The target is the Inhibitor I9 domain-containing protein from Saccharomycetales.

Target sequence: MAGKSFIVTLKESAPDAQVAQFKRSINELGGAITHEFSLIKGYTVKLPEELHINKLKEGFNPIIANVEEDKEVHTQN

Starting antibody Fv, with VH and VL each numbered sequentially: VH: QITLKESGPTLVKPTQTLTLTCTFSGFSLSVIVLAISWIRQPPGKALEWLASIDGDDDKSYNPSLKSRLTVTKDTSKNQVVLTMTNMDPVDTATYYCAREVFNILEYWGQGTLVTVSS VL: DIQMTQSPSSLSTSVGDRVTITCRASQDVSNDLAWYQQKPGKAPKLLIYDAAILLSGVASRFSGSGSGTDFTFTISSLQPEDVATYFCQQDYSKPFTFGQGTKLEIK

Folding the sequences together gives this model.
């Protein structure tokens, strides 16, 4: 899947219903959650368009703690 | 590949009810971040937003036309239906459906011309 | 409703020229403004969202600026394929409203 990967960390206080809505939104936009962190509410997500992460950040702002690009450092895939 | 296509009658008579269907593929309409909007454009005139429906079945209508409009969806068929009552010649326009991502009209159908005439 | 007023209504200019189109909102819309290109017989194509952010795959000669009530759309060097009508649209609140359009021609 072409696109960029991001690491999204949600607030621990985020309601379960909103966390579920966030995760469904990734899939409905044609993206994927490629990793779910076990100790925090954190997800590696892949999205087809940069527009999508920009608008997700705005729409889920109340439950988002951090978003950063998951950059591949000098390696082959 | 994301596509949208409008279908329905191209000619209606004054006072009749118009029913248009937007059939889309490449995505599902089941989350609040996505919506389908209906927009029309009379020949040579500005675009006019009519209505939208999101994945949670939340609906919005243009207040100037609200009494004439109904929007519904069938998620299992990937369809959104617009109904507009009491058509008049001034309602002659090309009707578009478009996908919203957080209010951004990202992808548009090709449009369908609806002529209202005796 | 938020009224969107576009200027000019039409513009005829030469390949390579800089094109400037303005859009004014009747009230503050923050940066919630989009620009579209529409060719005859076709649906509008989104070029710019949030006043200044170019959609992926859109040529870099297109740009937008502004916030609040006054917005500008620019083509830095007009190309033959840019002949179209251009619209602004606010997405700050529903009903979404559009400018009346600017018809761009090459003389």

All structures and outcomes here are computed predictions, and none has been measured.

## Mutant 1

What does the framework substitution VL Y49R do?

Result: It is predicted to diminish binding greatly. In the starting design, VL Tyr49 rests against target Leu51 and hydrogen-bonds to target Asn54. The mutant cannot be placed reliably on the target, but a flexible, charged arginine is probably a poor substitute for a ring beside leucine. The starting design remains the running best.

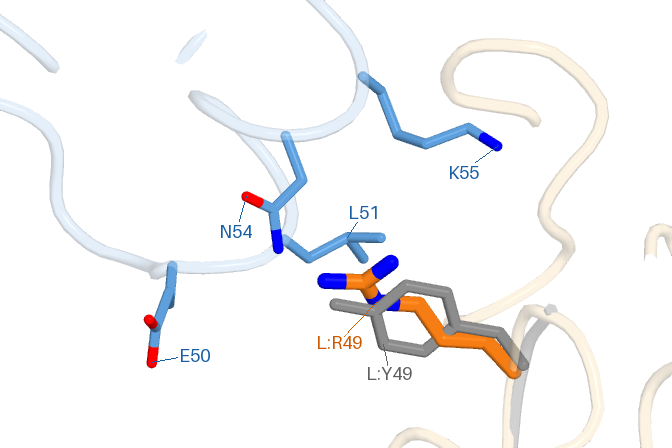
VL Y49R is overlaid on the starting pose near target Leu51 and Asn54, with the old side chain gray, the new one orange and target residues blue. Dashes in these pictures mark polar contacts in a single prediction; the text goes by what most predictions agree on, which may be fewer bonds.

## Mutant 2

How does VH V31Q, in CDR-H1, fare?

Result: Predicted affinity decreases sharply. VH Val31 sits against the target's helical residues Arg24, Ser25 and Glu28. The new contacts are uncertain, though the longer, polar glutamine may not fit where a compact valine lies close to the helix.

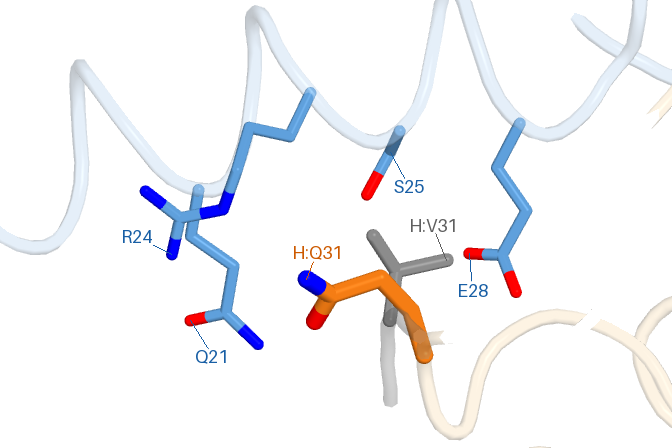
VH V31Q is shown with target Gln21, Arg24, Ser25 and Glu28.

## Mutant 3

What happens when VH L29K, S30Y and V33W are combined in CDR-H1?

Result: The set is predicted to be very damaging. VH Leu29 only grazes target Glu28, VH Ser30 hydrogen-bonds to it, and VH Val33 meets target Ser25, Leu29 and Phe60. No dependable complex emerges for the mutant. The large rings could crowd the helix, or the lysine could unsettle the loop, but their effects cannot be separated.

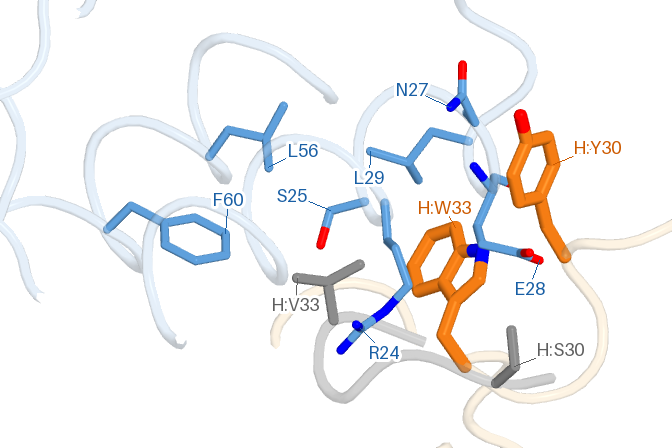
VH V33W and S30Y are overlaid on the starting pose near target Ser25, Glu28, Leu29 and Phe60.

## Mutant 4

What comes of VH S30H and I104W together with VL S56N?

Result: They are predicted to diminish binding severely. In the running best, VH Ser30 bonds to target Glu28, VH Ile104 in CDR-H3 lies against target Leu51 and Lys55, and VL Ser56 in CDR-L2 just reaches target Glu49. How the mutant would sit is unclear. Tryptophan may be too bulky for the isoleucine's space, although either accompanying substitution could contribute.

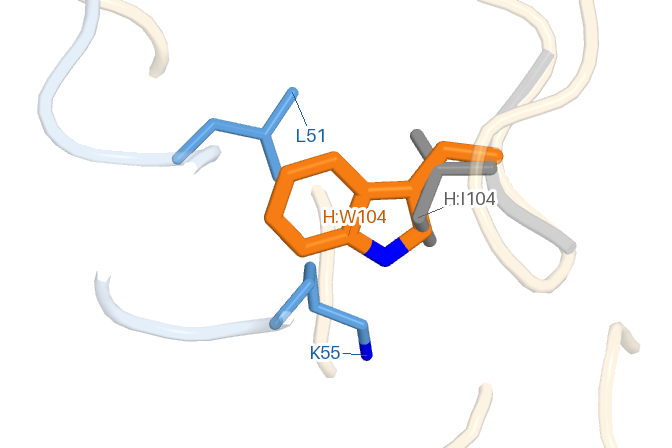
VH I104W is overlaid on the starting pose beside target Leu51 and Lys55.

## Mutant 5

What is the effect of VL Y49L?

Result: This substitution is predicted to be very harmful. Leucine is hydrophobic, but it has neither the flat ring that tyrosine sets against target Leu51 nor the reach and hydroxyl to bond with target Asn54. No trustworthy geometry is available, yet the outcome suggests that hydrophobicity alone is not enough here.

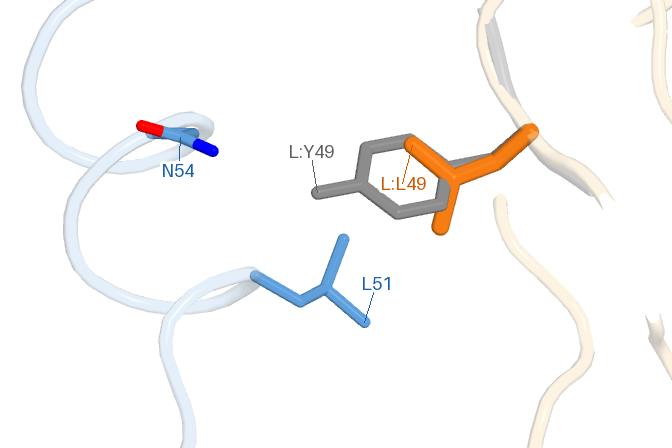
VL Y49L is overlaid on the starting pose beside target Leu51 and Asn54.

## Mutant 6

How does the design respond to VL D50V in CDR-L2?

Result: Predicted affinity decreases steeply. VL Asp50 forms a salt bridge with target Lys55 while lying near the like charge of target Glu58. Valine would remove both attraction and repulsion. Its placement is unresolved, but losing the salt bridge plausibly costs more than the relief is worth.

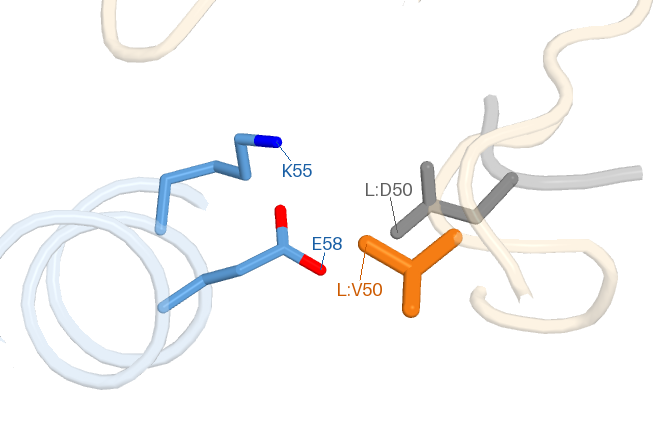
VL D50V is shown with target Lys55 and Glu58.

## Mutant 7

What do VH I32T, R99L and E106V do together?

Result: They are predicted to be highly damaging. VH Ile32 in CDR-H1 touches target Gln21. In CDR-H3, VH Arg99 skims target His52, while VH Glu106 hydrogen-bonds to that histidine and leans on target Leu51. Valine's side chain cannot keep the bond, but without a credible model of this complex, no single substitution can be blamed.

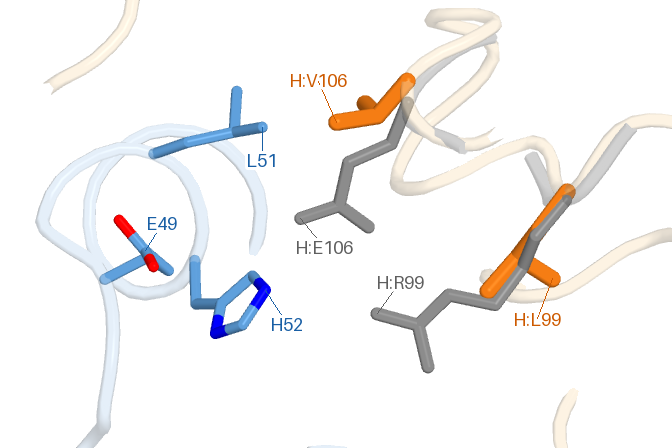
VH E106V and R99L are overlaid on the starting pose near target Glu49, Leu51 and His52.

## Mutant 8

What follows from the charge reversal VH E106K?

Result: It is predicted to diminish binding, though less drastically than the preceding mutants. Unlike glutamate, a lysine side chain cannot accept a hydrogen bond from target His52, which may explain the loss. Nearby target Glu49 might partly compensate by attracting it, but the lysine's position is uncertain.

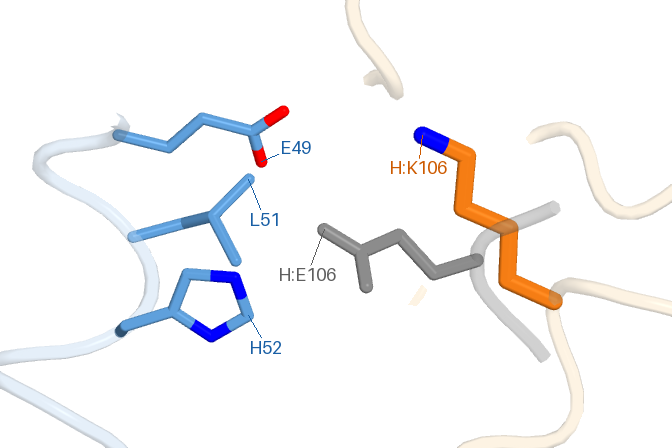
VH E106K is shown with target Glu49, Leu51 and His52.

## Mutant 9

How does VH R99T fare alone?

Result: Predicted affinity decreases greatly. VH Arg99 makes only marginal contact with target His52, and the mutant has no well-defined placement, so the contacts do not explain this. The arginine may help shape CDR-H3 from the loop's base.

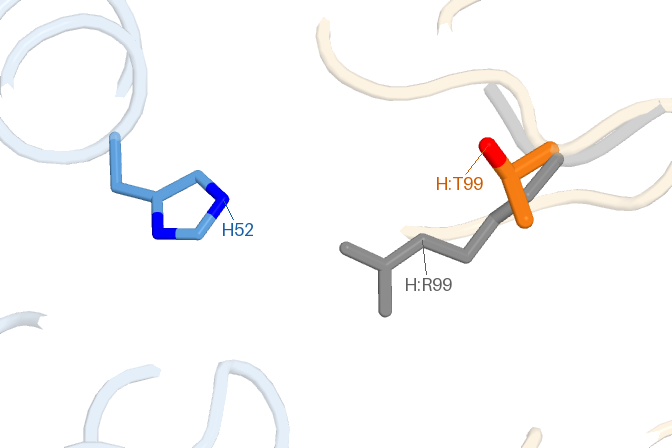
VH R99T is overlaid on the starting pose beside target His52.

## Mutant 10

What does VH L34Y do in CDR-H1?

Result: The change is predicted to be strongly harmful. VH Leu34 nestles against target Glu28 and Leu29. Tyrosine's contacts cannot be assigned, but its longer, rigid side chain may push the loop off the helix. The starting design is still the running best.

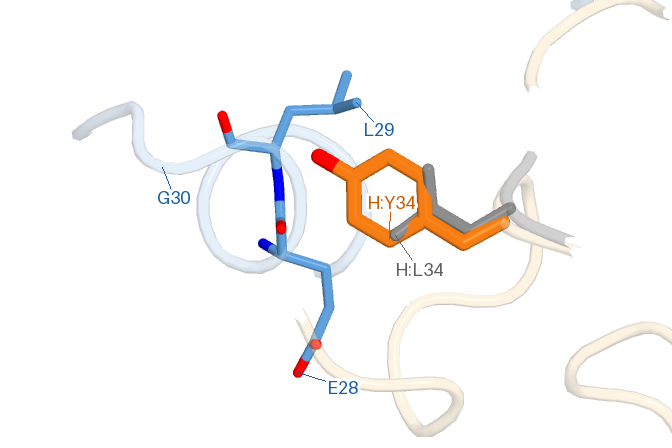
VH L34Y is overlaid on the starting pose near target Glu28, Leu29 and Gly30.

## Mutant 11

What is the effect of VH S30V in the same loop?

Result: It is predicted to boost binding. Serine's hydrogen bond to target Glu28 gives way to valine packing against that residue. Meanwhile, VH Ser28 gains a backbone hydrogen bond to Glu28, and VH Val101 gains contact with target Lys55. Valine may settle the loop so that the glutamate gets both nonpolar cover and a polar partner. This mutant becomes the running best.

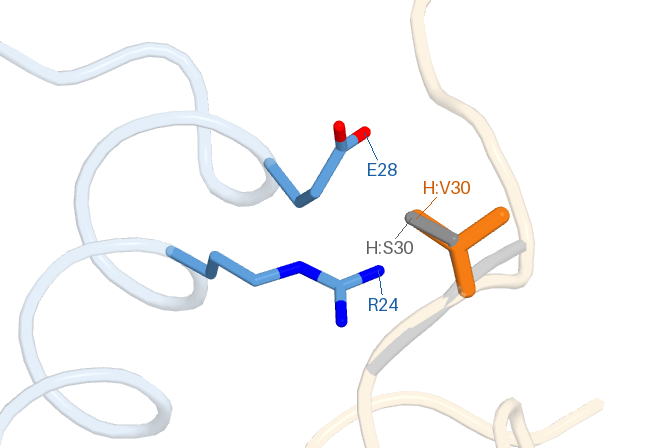
VH S30V is shown with target Arg24 and Glu28.

## Mutant 12

What happens when VL L55R is added in CDR-L2?

Result: Predicted affinity increases. VL Leu55 lies against target Leu51, whereas arginine forms a salt bridge with Glu49 in a target loop. VH Glu106 now also sits close to that like-charged glutamate, but the new attraction appears to outweigh both this repulsion and the lost packing. The substitution joins VH S30V in the running best.

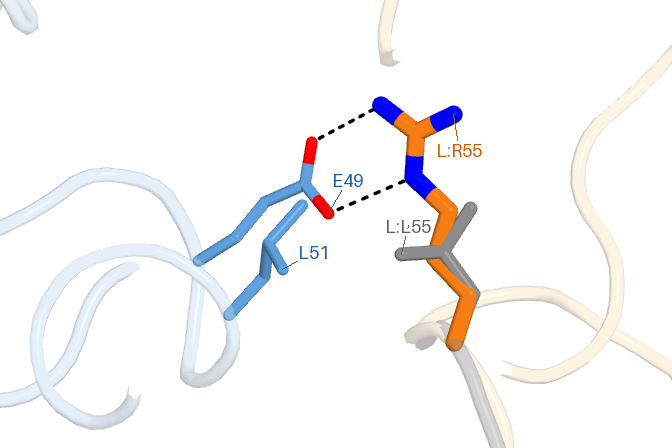
VL L55R is shown with target Glu49 and Leu51.

## Mutant 13

What comes of adding VH V33L and I104V with VL K94R?

Result: The combination is predicted to be advantageous, and all three are carried forward. In the running best, VH Val33 now touches only target Ser25, while leucine also reaches target Leu29 and Leu56. Shortening VH Ile104 to valine keeps contact with target Lys55 but gives up Leu51. Neither residue at VL position 94, in CDR-L3, steadily engages the target.

Elsewhere, VH Ile32 gains a backbone hydrogen bond to target Gln21, and VL Ser56 settles against target Glu49. Leucine's reach into a hydrophobic patch is a plausible source of the gain, but no mutant isolates it.

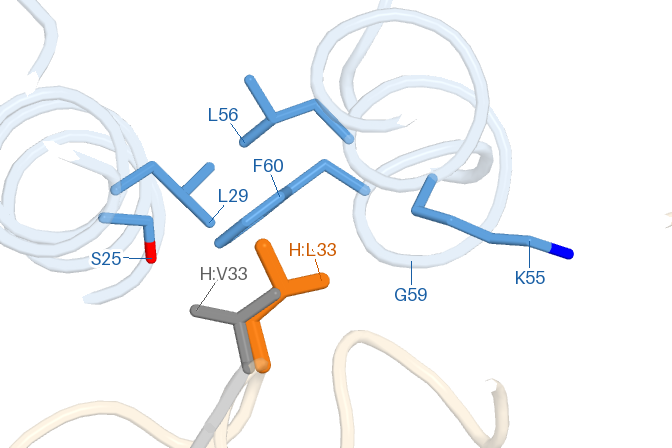
VH V33L is shown with target Ser25, Leu29, Leu56 and their neighbors.

## Mutant 14

How do VH F102Y and V104I fare alongside VL Y49F?

Result: They are predicted to be tolerated, with about the same affinity, and the running best is unchanged. Either ring at VH position 102, in CDR-H3, lies over target Lys55, Glu58 and Gly59, and VH Ile104 regains target Leu51. VL Phe49 loses tyrosine's hydrogen bonds to target Asn54 and the Leu51 backbone, but contacts both residues and Lys55. Given the arginine and leucine mutants there, the ring seems more important than its hydroxyl, although gains and losses could be cancelling.

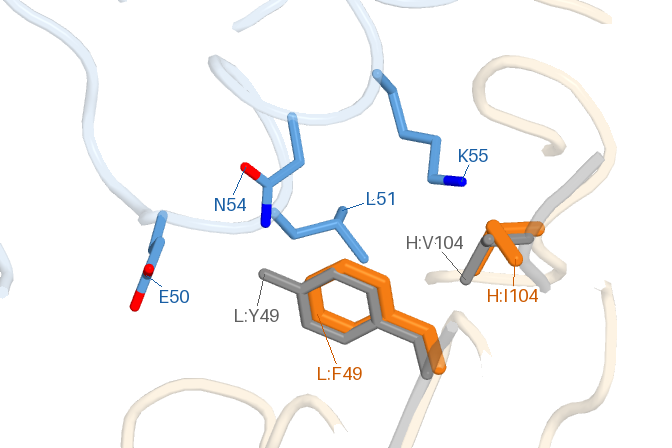
VL Y49F and VH V104I are shown with target Glu50, Leu51, Asn54 and Lys55.

## Mutant 15

What does VH E106T do?

Result: It is predicted to be very damaging and is not kept. Threonine would end VH Glu106's repulsion with target Glu49, but is probably too short to preserve the bond to target His52 and the contact with Leu51. The modelled complex is too uncertain to confirm this.

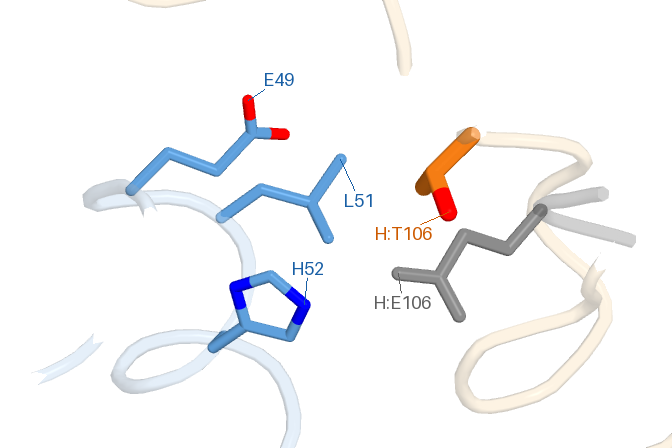
VH E106T is shown with target Glu49, Leu51 and His52.

## The overall best

Which design ranks highest?

Mutant 13 does, with predicted binding far better than the starting design's and a confidently modelled interface. It carries VH S30V, V33L and I104V, plus VL L55R and K94R.

Its sequence: VH: QITLKESGPTLVKPTQTLTLTCTFSGFSLVVILLAISWIRQPPGKALEWLASIDGDDDKSYNPSLKSRLTVTKDTSKNQVVLTMTNMDPVDTATYYCAREVFNVLEYWGQGTLVTVSS VL: DIQMTQSPSSLSTSVGDRVTITCRASQDVSNDLAWYQQKPGKAPKLLIYDAAILRSGVASRFSGSGSGTDFTFTISSLQPEDVATYFCQQDYSRPFTFGQGTKLEIK

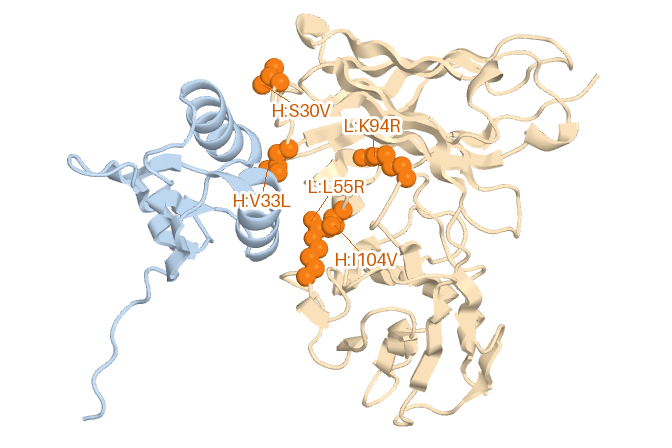
The whole final complex is shown with the target pale blue, the binder pale orange and side chains that differ from the start as orange spheres.

## Design lessons

What does this target want from a binder?

Along the target helix from Gln21 to Leu29, the predictions favor modest aliphatic side chains in CDR-H1: VH Val30, Val31 and Leu34, with Leu33 reaching across to target Leu56. Backbone hydrogen bonds from VH Ser28 and Ile32 supply the polar contacts.

From target Glu49 to Gly59, they favor aromatic packing flanked by charged partners. VL position 49 suits a ring against target Leu51, while VH Val101, a ring at 102, and valine or isoleucine at 104 surround target Lys55. VL Asp50 pairs with that lysine, VL Arg55 pairs with target Glu49, and VH Glu106 hydrogen-bonds to target His52.

The predictions argue against replacing VL Asp50 or VH Glu106 merely because a like charge is near, or VH Arg99 because it makes little contact. They also disfavor glutamine at VH position 31, tyrosine at VH 34, and arginine or leucine at VL 49. Rings at VH 30, 33 and 104 are suspect too, though that evidence comes only from combined substitutions.